A nanobody against a HEPN domain protein from Polyangiaceae

The target is a HEPN domain-containing protein from Polyangiaceae, or possibly one domain of it. Its site is mostly helical, with adjoining loops, and mixes charged and nonpolar side chains.

Target sequence: MARSSALTLSTKAADLLSAALRHVRDAEHLLDPAAGYTSPDQAYHLAGYGPECARKATVSLRWLDQAIGHGVETSAADVTAFMLDLDPLARRYDVPMDAARCSALSAWRVEARYQRTGARSRSEAQALCQEAREVVDSVAVALWADGRIAEGHTPW

Starting nanobody sequence: QVQLVESGGGLVQPGGSLRLSCAASGFTLSDQPMSWVRQAPGEGFEWVSSINRKGRDRDGDSAKGRFTTSRDDAKNTLYLQMSNLQPEDTGVYYCATLNHGTGKPYFFSWGQGTQVTVSS

Co-folded model of the target and the binder:
């Protein structure tokens, strides 16, 4: 039956999920001493996009968030509340990122891309990567288990 | 070599309870999120619940309020406590995780499942 394909992620949503997994993987690589080059600042910056991309992959009202082009500049709490009010699928896959669960993620801001070299320690970047991995993995497993990731479009 | 082995399924009457186990080897359960998924006869997979690294769980819509996911780190074992079971909970239950270790492609690991049958 092809009914599950009607519930699968759009191409743009599948791309966002793929990007979410990549951001976390690349961030972790930048903290790996065996890689020969490390950058806690860039690892910190990249890891924060993981959960954002994963959350956006669950939104069926994608045009709304994408149309403003600056959804990242709105506080995460405001964007989350708006999406959860309007989008039942986003509500199903929401992973809470409040300060009690995700202290590093709750403090992350996209403006990290402007910070001086050396602004982020290895331990700060590691903490963010760990939280980002939990969020991204949780979303990915839930989407896969519900049949929303079409065969041939898996991001892994 | 990641391995997940589910157990604890069986036949139970409506309203009954079961506790499923998932023994993990090849990795430490507390290092990554774990999920329970299920497959009813003739249907696709449905997400049941997840537990994060810190031990906090989240349920899917159909399991909300009736199932609790936990783990025992000393035994490297994940649990699903199911209560007030109904016939629509019948299916094969799997534990699953997304494995994304050192530099290799991501892949899902899951066990062979344990059958839960709810009927009178």
């Amino acid at each position: 039956m092809a009914r599950s394909s009607a519930l699968t992620l759009s191409t743009k949503a599948a791309d966002l999920l793929s990007a979410a997994l990549r951001h976390v993987r690349d961030a972790e690589h930048l903290l790996d001493p065996a890689a020969g080059y490390t950058s806690p600042d860039q690892a910190y910056h990249l890891a924060g996009y993981g959960p954002e991309c994963a959350r956006k992959a669950t939104v069926s009202l994608r045009w709304l968030d994408q149309a403003i082009g600056h959804g990242v500049e709105t506080s995460a709490a405001d964007v989350t509340a708006f999406m959860l009010d309007l989008d039942p699928l986003a509500r199903r896959y929401d992973v809470p990122m409040d300060a009690a669960r995700c202290s590093a993620l709750s403090a992350w801001r996209v403006e990290a891309r402007y910070q001086r070299t050396g602004a982020r320690s290895r331990s700060e970047a590691q903490a963010l990567c760990q939280e980002a991995r939990e969020v991204v993995d949780s979303v990915a497993v839930a989407l896969w288990a519900d049949g929303r990731i079409a065969e041939g479009h898996t991001p892994w | 070599q990641v391995q997940l082995v589910e157990s604890g399924g069986g036949l139970v009457q409506p309203g009954g309870s079961l506790r499923l186990s998932c023994a993990a080897s090849g990795f430490t359960l507390s290092d990554q999120p774990m999920s329970w998924v299920r497959q009813a006869p003739g249907e696709g997979f449905e997400w049941v619940s997840s537990i994060n690294r810190k031990g906090r769980d989240r349920d899917g819509d159909s399991a909300k309020g009736r199932f609790t996911t936990s783990r025992d780190d000393a035994k490297n074992t994940l649990y699903l406590q199911m209560s007030n079971l109904q016939p629509e909970d019948t299916g094969v239950y799997y534990c699953a995780t997304l494995n994304h270790g050192t530099g290799k492609p991501y892949f899902f690991s899951w066990g062979q499942g344990t059958q839960v049958t709810v009927s009178s």

Numbering runs sequentially along each chain, without an antibody scheme, and every substitution is in the binder. All structures and binding changes described here are computed predictions, with no laboratory measurement behind them. Each candidate is made from the running best and compared with it, beginning with the starting design.

The first candidate, F108→P in CDR3, has lower predicted affinity. The phenylalanine lies against the target's V141, W144 and W156, whereas the proline variant cannot be placed reliably. Proline probably covers too little of this nonpolar patch, and it also constrains the backbone.

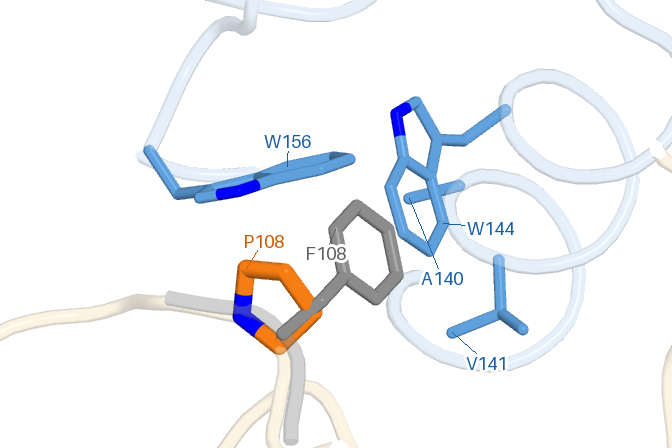
F108→P near target V141, W144 and W156, with the old side chain gray, the new one orange and target residues blue. Dashes in these pictures mark polar contacts in a single prediction; the description keeps to bonds found in a majority of the models.

S35→L in CDR1 is predicted to be damaging. The serine only grazes target V141, and with leucine the binding arrangement becomes uncertain. A light contact need not mean there is room for a larger group.

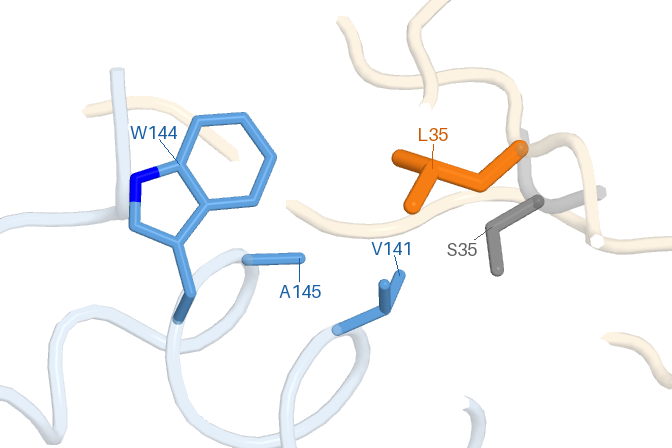
S35→L near target V141, W144 and A145.

With R53→K in CDR2, the modelled interaction gets weaker. Arginine rests on target Q130 and E134, while lysine yields no dependable complex. Keeping the positive charge is apparently not enough, though the contacts do not reveal why.

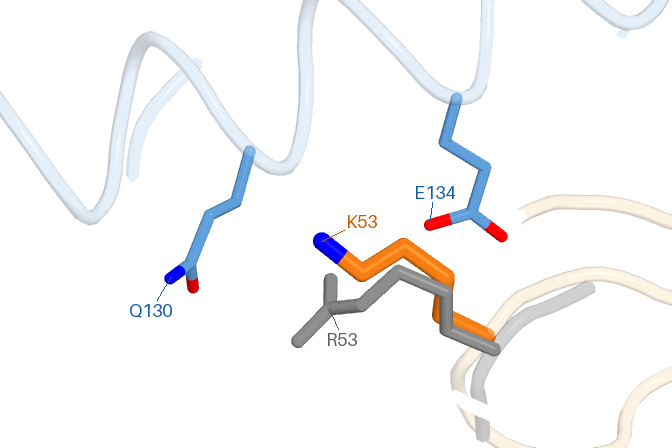
R53→K near target Q130 and E134.

Pairing G103→D with Y106→F in CDR3 scores below the running best. G103 has no lasting contact, but Y106 lies on target L21, R25 and W156 and hydrogen bonds to the L21 backbone. The variant's placement is uncertain, and either the missing hydroxyl or the new charge in the loop could be responsible.

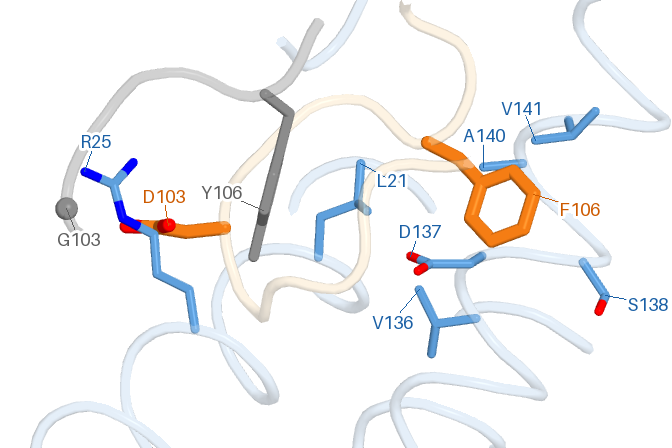
G103→D and Y106→F, overlaid on the earlier design's pose, near target L21, R25, D137 and V141.

For L98→H with K104→G, both in CDR3, the predicted effect is negative. L98 sits against target D137 and W156, and K104 just brushes target R25. No reliable arrangement emerges. A polar ring may suit the tryptophan less than leucine does, but glycine may also loosen the loop.

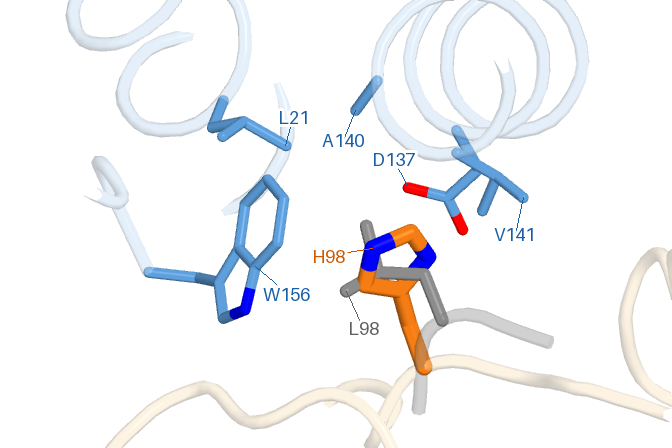
L98→H near target L21, D137, V141 and W156.

S35→Y lowers predicted affinity. Serine's faint contact with target V141 gives way to a poorly defined complex, plausibly because the aromatic ring is too bulky.

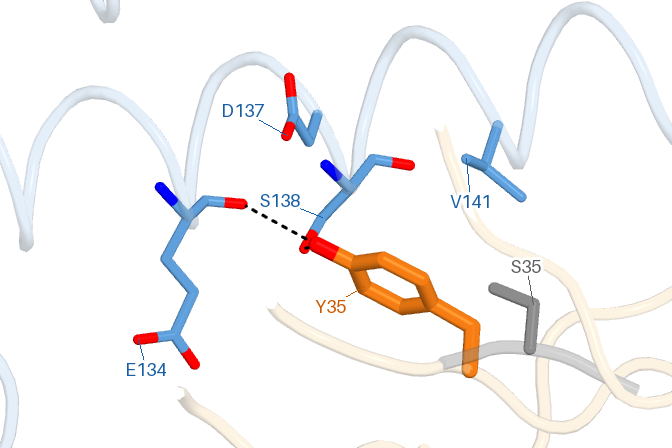
S35→Y near target E134, D137, S138 and V141.

The candidate S35→V scores below the running best and also lacks a trustworthy placement. Even a modest nonpolar group gains nothing beside target V141. Together with leucine and tyrosine, this suggests that the position needs serine's small size, or perhaps its hydroxyl.

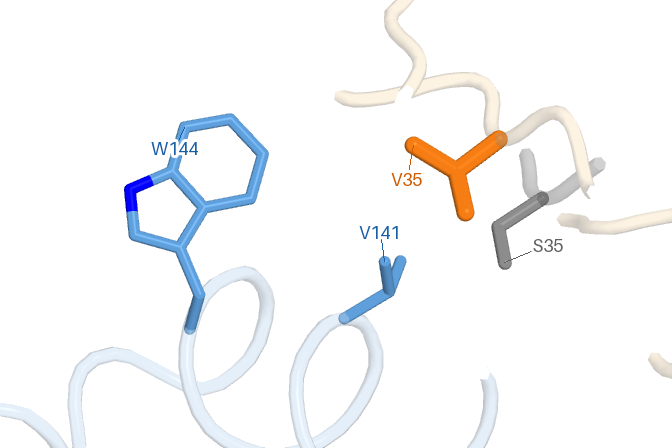
S35→V near target V141 and W144.

Combining P33→S in CDR1 with R53→K weakens the modelled interaction. P33 rests on target E134 and D137, and R53 on Q130 and E134, but the variant's contacts are uncertain. Since the lysine is unfavorable alone, little can be inferred about the serine.

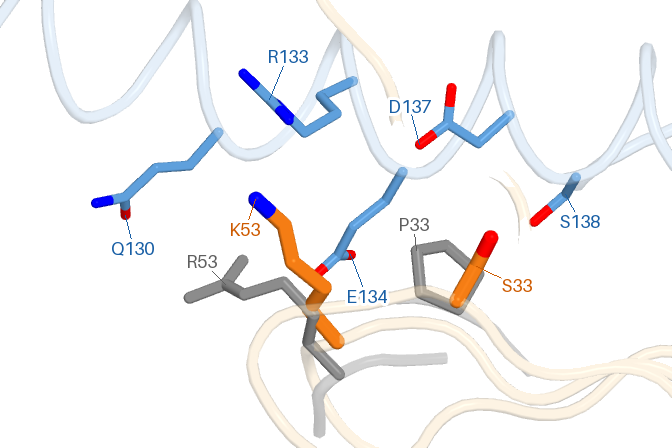
P33→S and R53→K, overlaid on the earlier design's pose, near target Q130, E134 and D137.

R53→S together with H100→D in CDR3 is predicted to be damaging. R53 touches target Q130 and E134, while H100 hydrogen bonds to target R133 and D137. The variant finds no dependable position. An aspartate could be repelled by D137, although neither substitution is isolated.

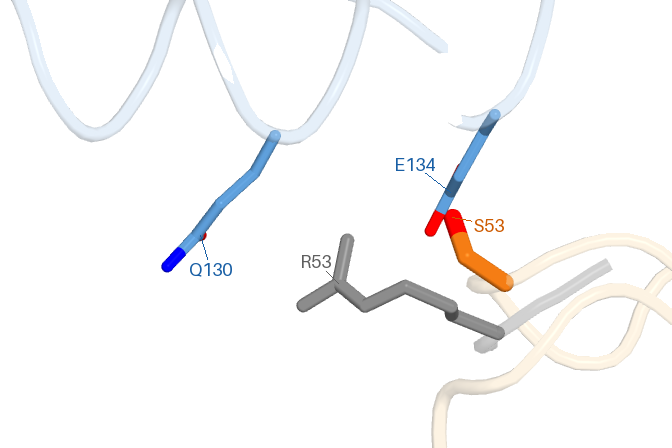
R53→S, overlaid on the earlier design's pose, near target Q130 and E134.

With R56→N in CDR2, predicted affinity is much higher. The arginine presses against target R101, bringing positive charges together, whereas the neutral asparagine touches it only lightly. Relief of that repulsion is the likely cause. The binder's framework also engages further, with E46 reaching target R3 and W47 contacting target R92, including through a backbone hydrogen bond. This candidate becomes the running best.

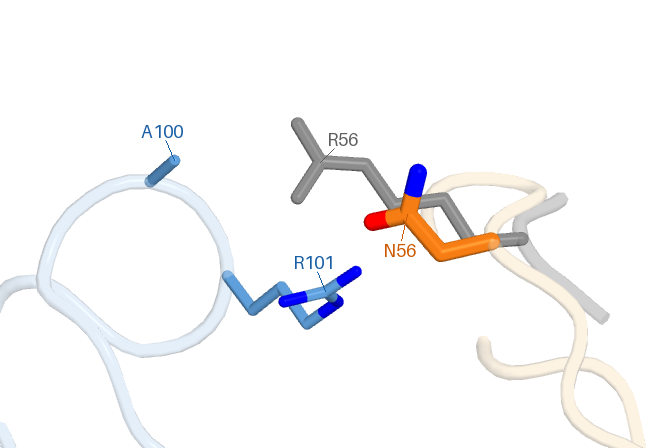
R56→N near target A100 and R101.

N56→K with H100→Q scores far below the new running best. Lysine returns a positive charge to the neighborhood of target R101, and glutamine replaces the histidine that meets target R133 and D137. Renewed repulsion would fit the result, but the complex is uncertain and glutamine may contribute.

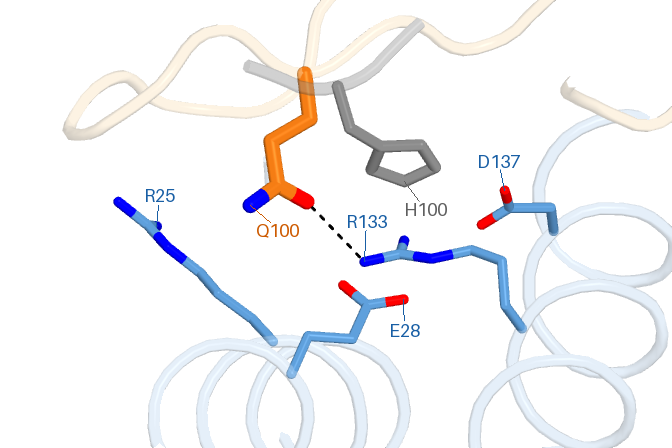
H100→Q near target R25, E28, R133 and D137.

The predicted effect of F108→W is strongly negative. Phenylalanine fits against target V141, W144 and W156, but tryptophan leaves no reliable arrangement. The larger ring system probably crowds the patch.

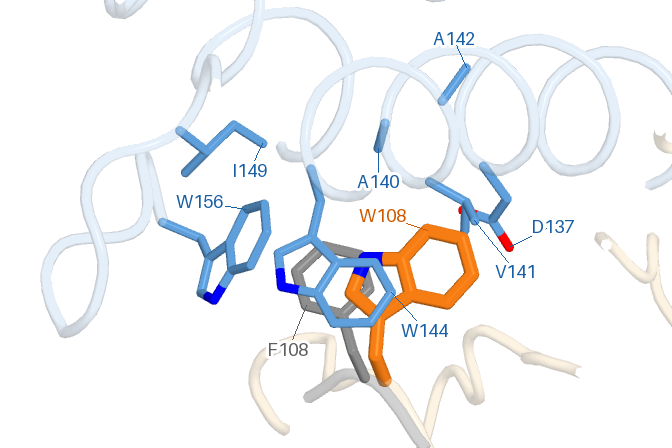
F108→W, overlaid on the earlier design's pose, near target V141, W144 and W156.

F108→I is predicted to be advantageous. Isoleucine gives up the contact with target V141 but keeps W144 and W156, while the binder's F45 settles against W144 and its L98 against W156. A compact nonpolar side chain seems to let its neighbors close around the tryptophans. The substitution is carried forward.

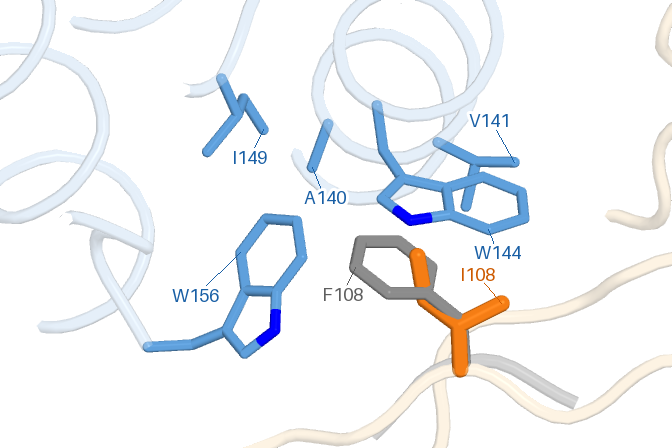
F108→I near target V141, W144 and W156.

R58→N in CDR2 is predicted to be tolerated, with essentially no change. Asparagine keeps the hydrogen bond to the backbone of target D94 but loses arginine's contact with V95. New contacts may compensate, as binder W47 meets target Y93 and the backbone of binder D57 bonds to target R101. The running best keeps R58.

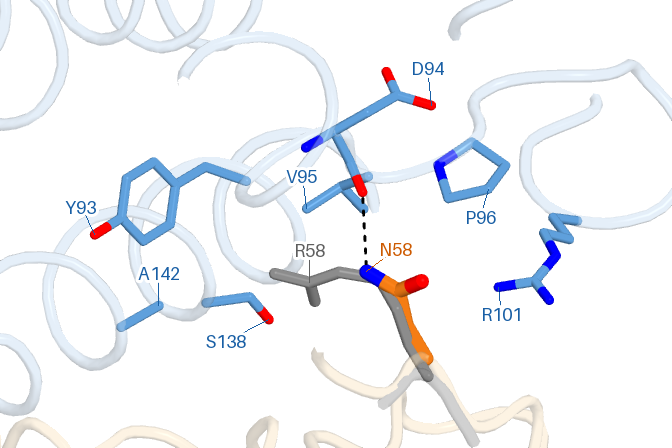
R58→N near target Y93, D94, V95 and R101.

When P33→A is combined with N52→F in CDR2, the modelled interaction gets stronger. Alanine preserves proline's contact with target E134. N52 hardly reaches E134, whereas phenylalanine lies across target V95, E134 and S138. Binder W47 gains target Y93, and R58 gains contact with D94 and a hydrogen bond to the R92 backbone, although K54 loses its bond to the R101 backbone. The ring plausibly fills unused space, but the pair is only assessed together. Both substitutions enter the running best.

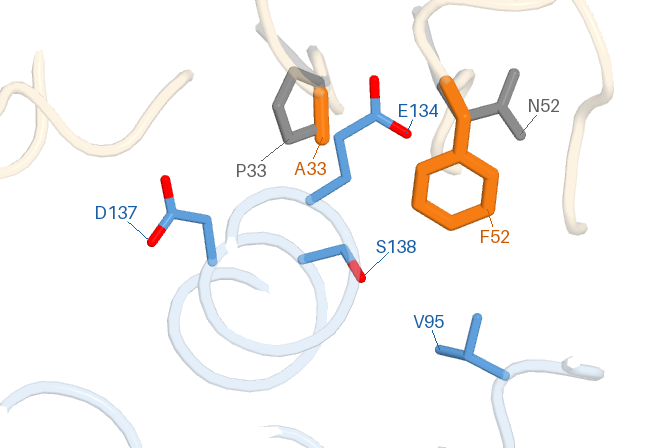
P33→A and N52→F near target V95, E134, D137 and S138.

Predicted affinity is much lower with I108→H. Isoleucine nestles against target W144 and W156, while histidine holds no steady contact. The binder's L98, P105 and F107 pick up target V141, W156 and W144 respectively, but W47 and R58 lose their recent gains along target R92 to D94. A polar ring appears ill suited to this patch, with effects that spread across the interface.

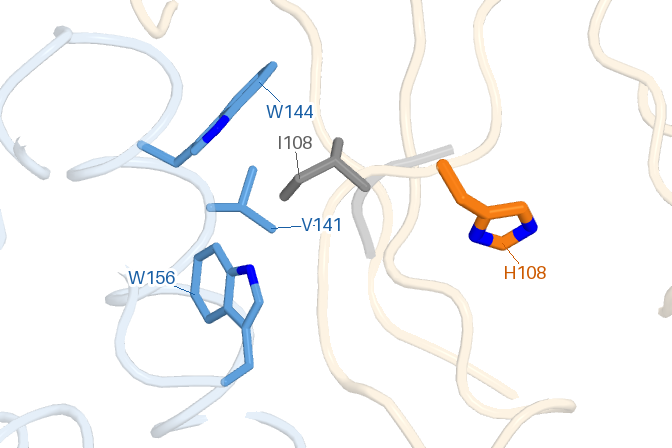
I108→H near target V141, W144 and W156.

R53→S with H100→Q leaves predicted affinity about the same. Serine gives up target Q130 but hydrogen bonds to E134 through both backbone and side chain. Glutamine trades histidine's contacts with target R133 and D137 for hydrogen bonds to R25 and E28. The backbone of binder D31 also bonds to target Q130, and K54 to target S103. These polar exchanges seem to balance, so neither original residue is indispensable in this setting. The running best is unchanged.

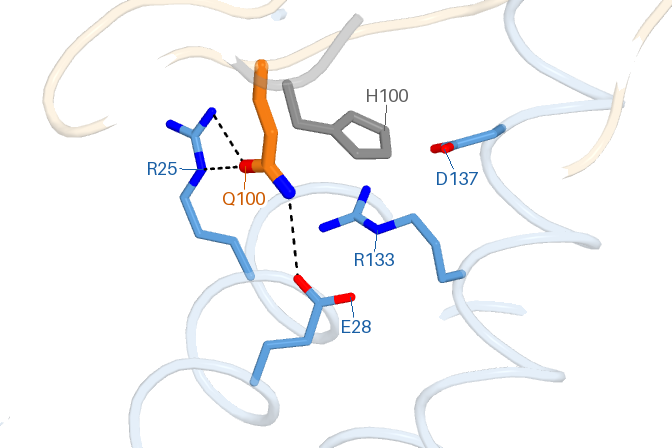
H100→Q near target R25, E28, R133 and D137.

The best design overall carries P33→A, N52→F, R56→N and F108→I. Its predicted affinity is much higher than that of the start, and its interface is modelled with confidence.

Final sequence: QVQLVESGGGLVQPGGSLRLSCAASGFTLSDQAMSWVRQAPGEGFEWVSSIFRKGNDRDGDSAKGRFTTSRDDAKNTLYLQMSNLQPEDTGVYYCATLNHGTGKPYFISWGQGTQVTVSS

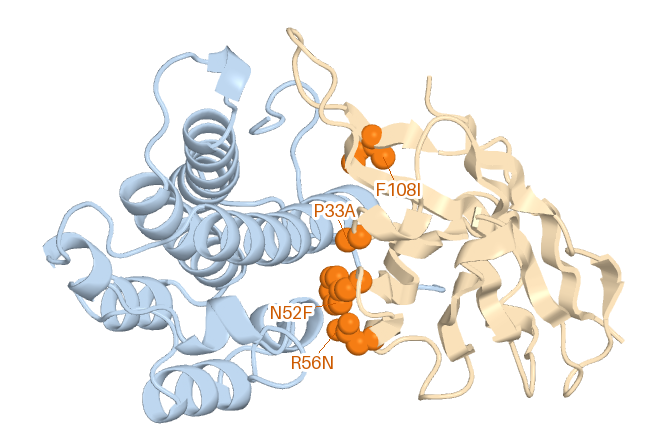
The final complex, with the target pale blue, the binder pale orange and side chains that differ from the start as orange spheres.

The predictions favor a binder that covers the target's W144 and W156 with well-fitted nonpolar side chains. Isoleucine serves best of those tried at binder position 108, while proline, tryptophan and histidine are disfavored. Binder F45, L98, Y106 and W110 surround these tryptophans, V37 and F45 cover target A145, and the backbones of E46 and W47 bond to target A145, R92 and D146. These supporting contacts are present in the model, though none is tested in isolation.

Elsewhere, the predictions favor neutral asparagine at binder position 56, avoiding positive charge beside target R101. They favor phenylalanine at 52, over target V95, E134 and S138, together with alanine at 33. Position 35 is best left as serine, without added nonpolar bulk. Position 58 accepts arginine or asparagine, each bonding to the target's D94 backbone. At 53 and 100, arginine with histidine and serine with glutamine both supply hydrogen bonds to the target's polar surface, whereas lysine at 53, and serine at 53 paired with aspartate at 100, are predicted to weaken binding.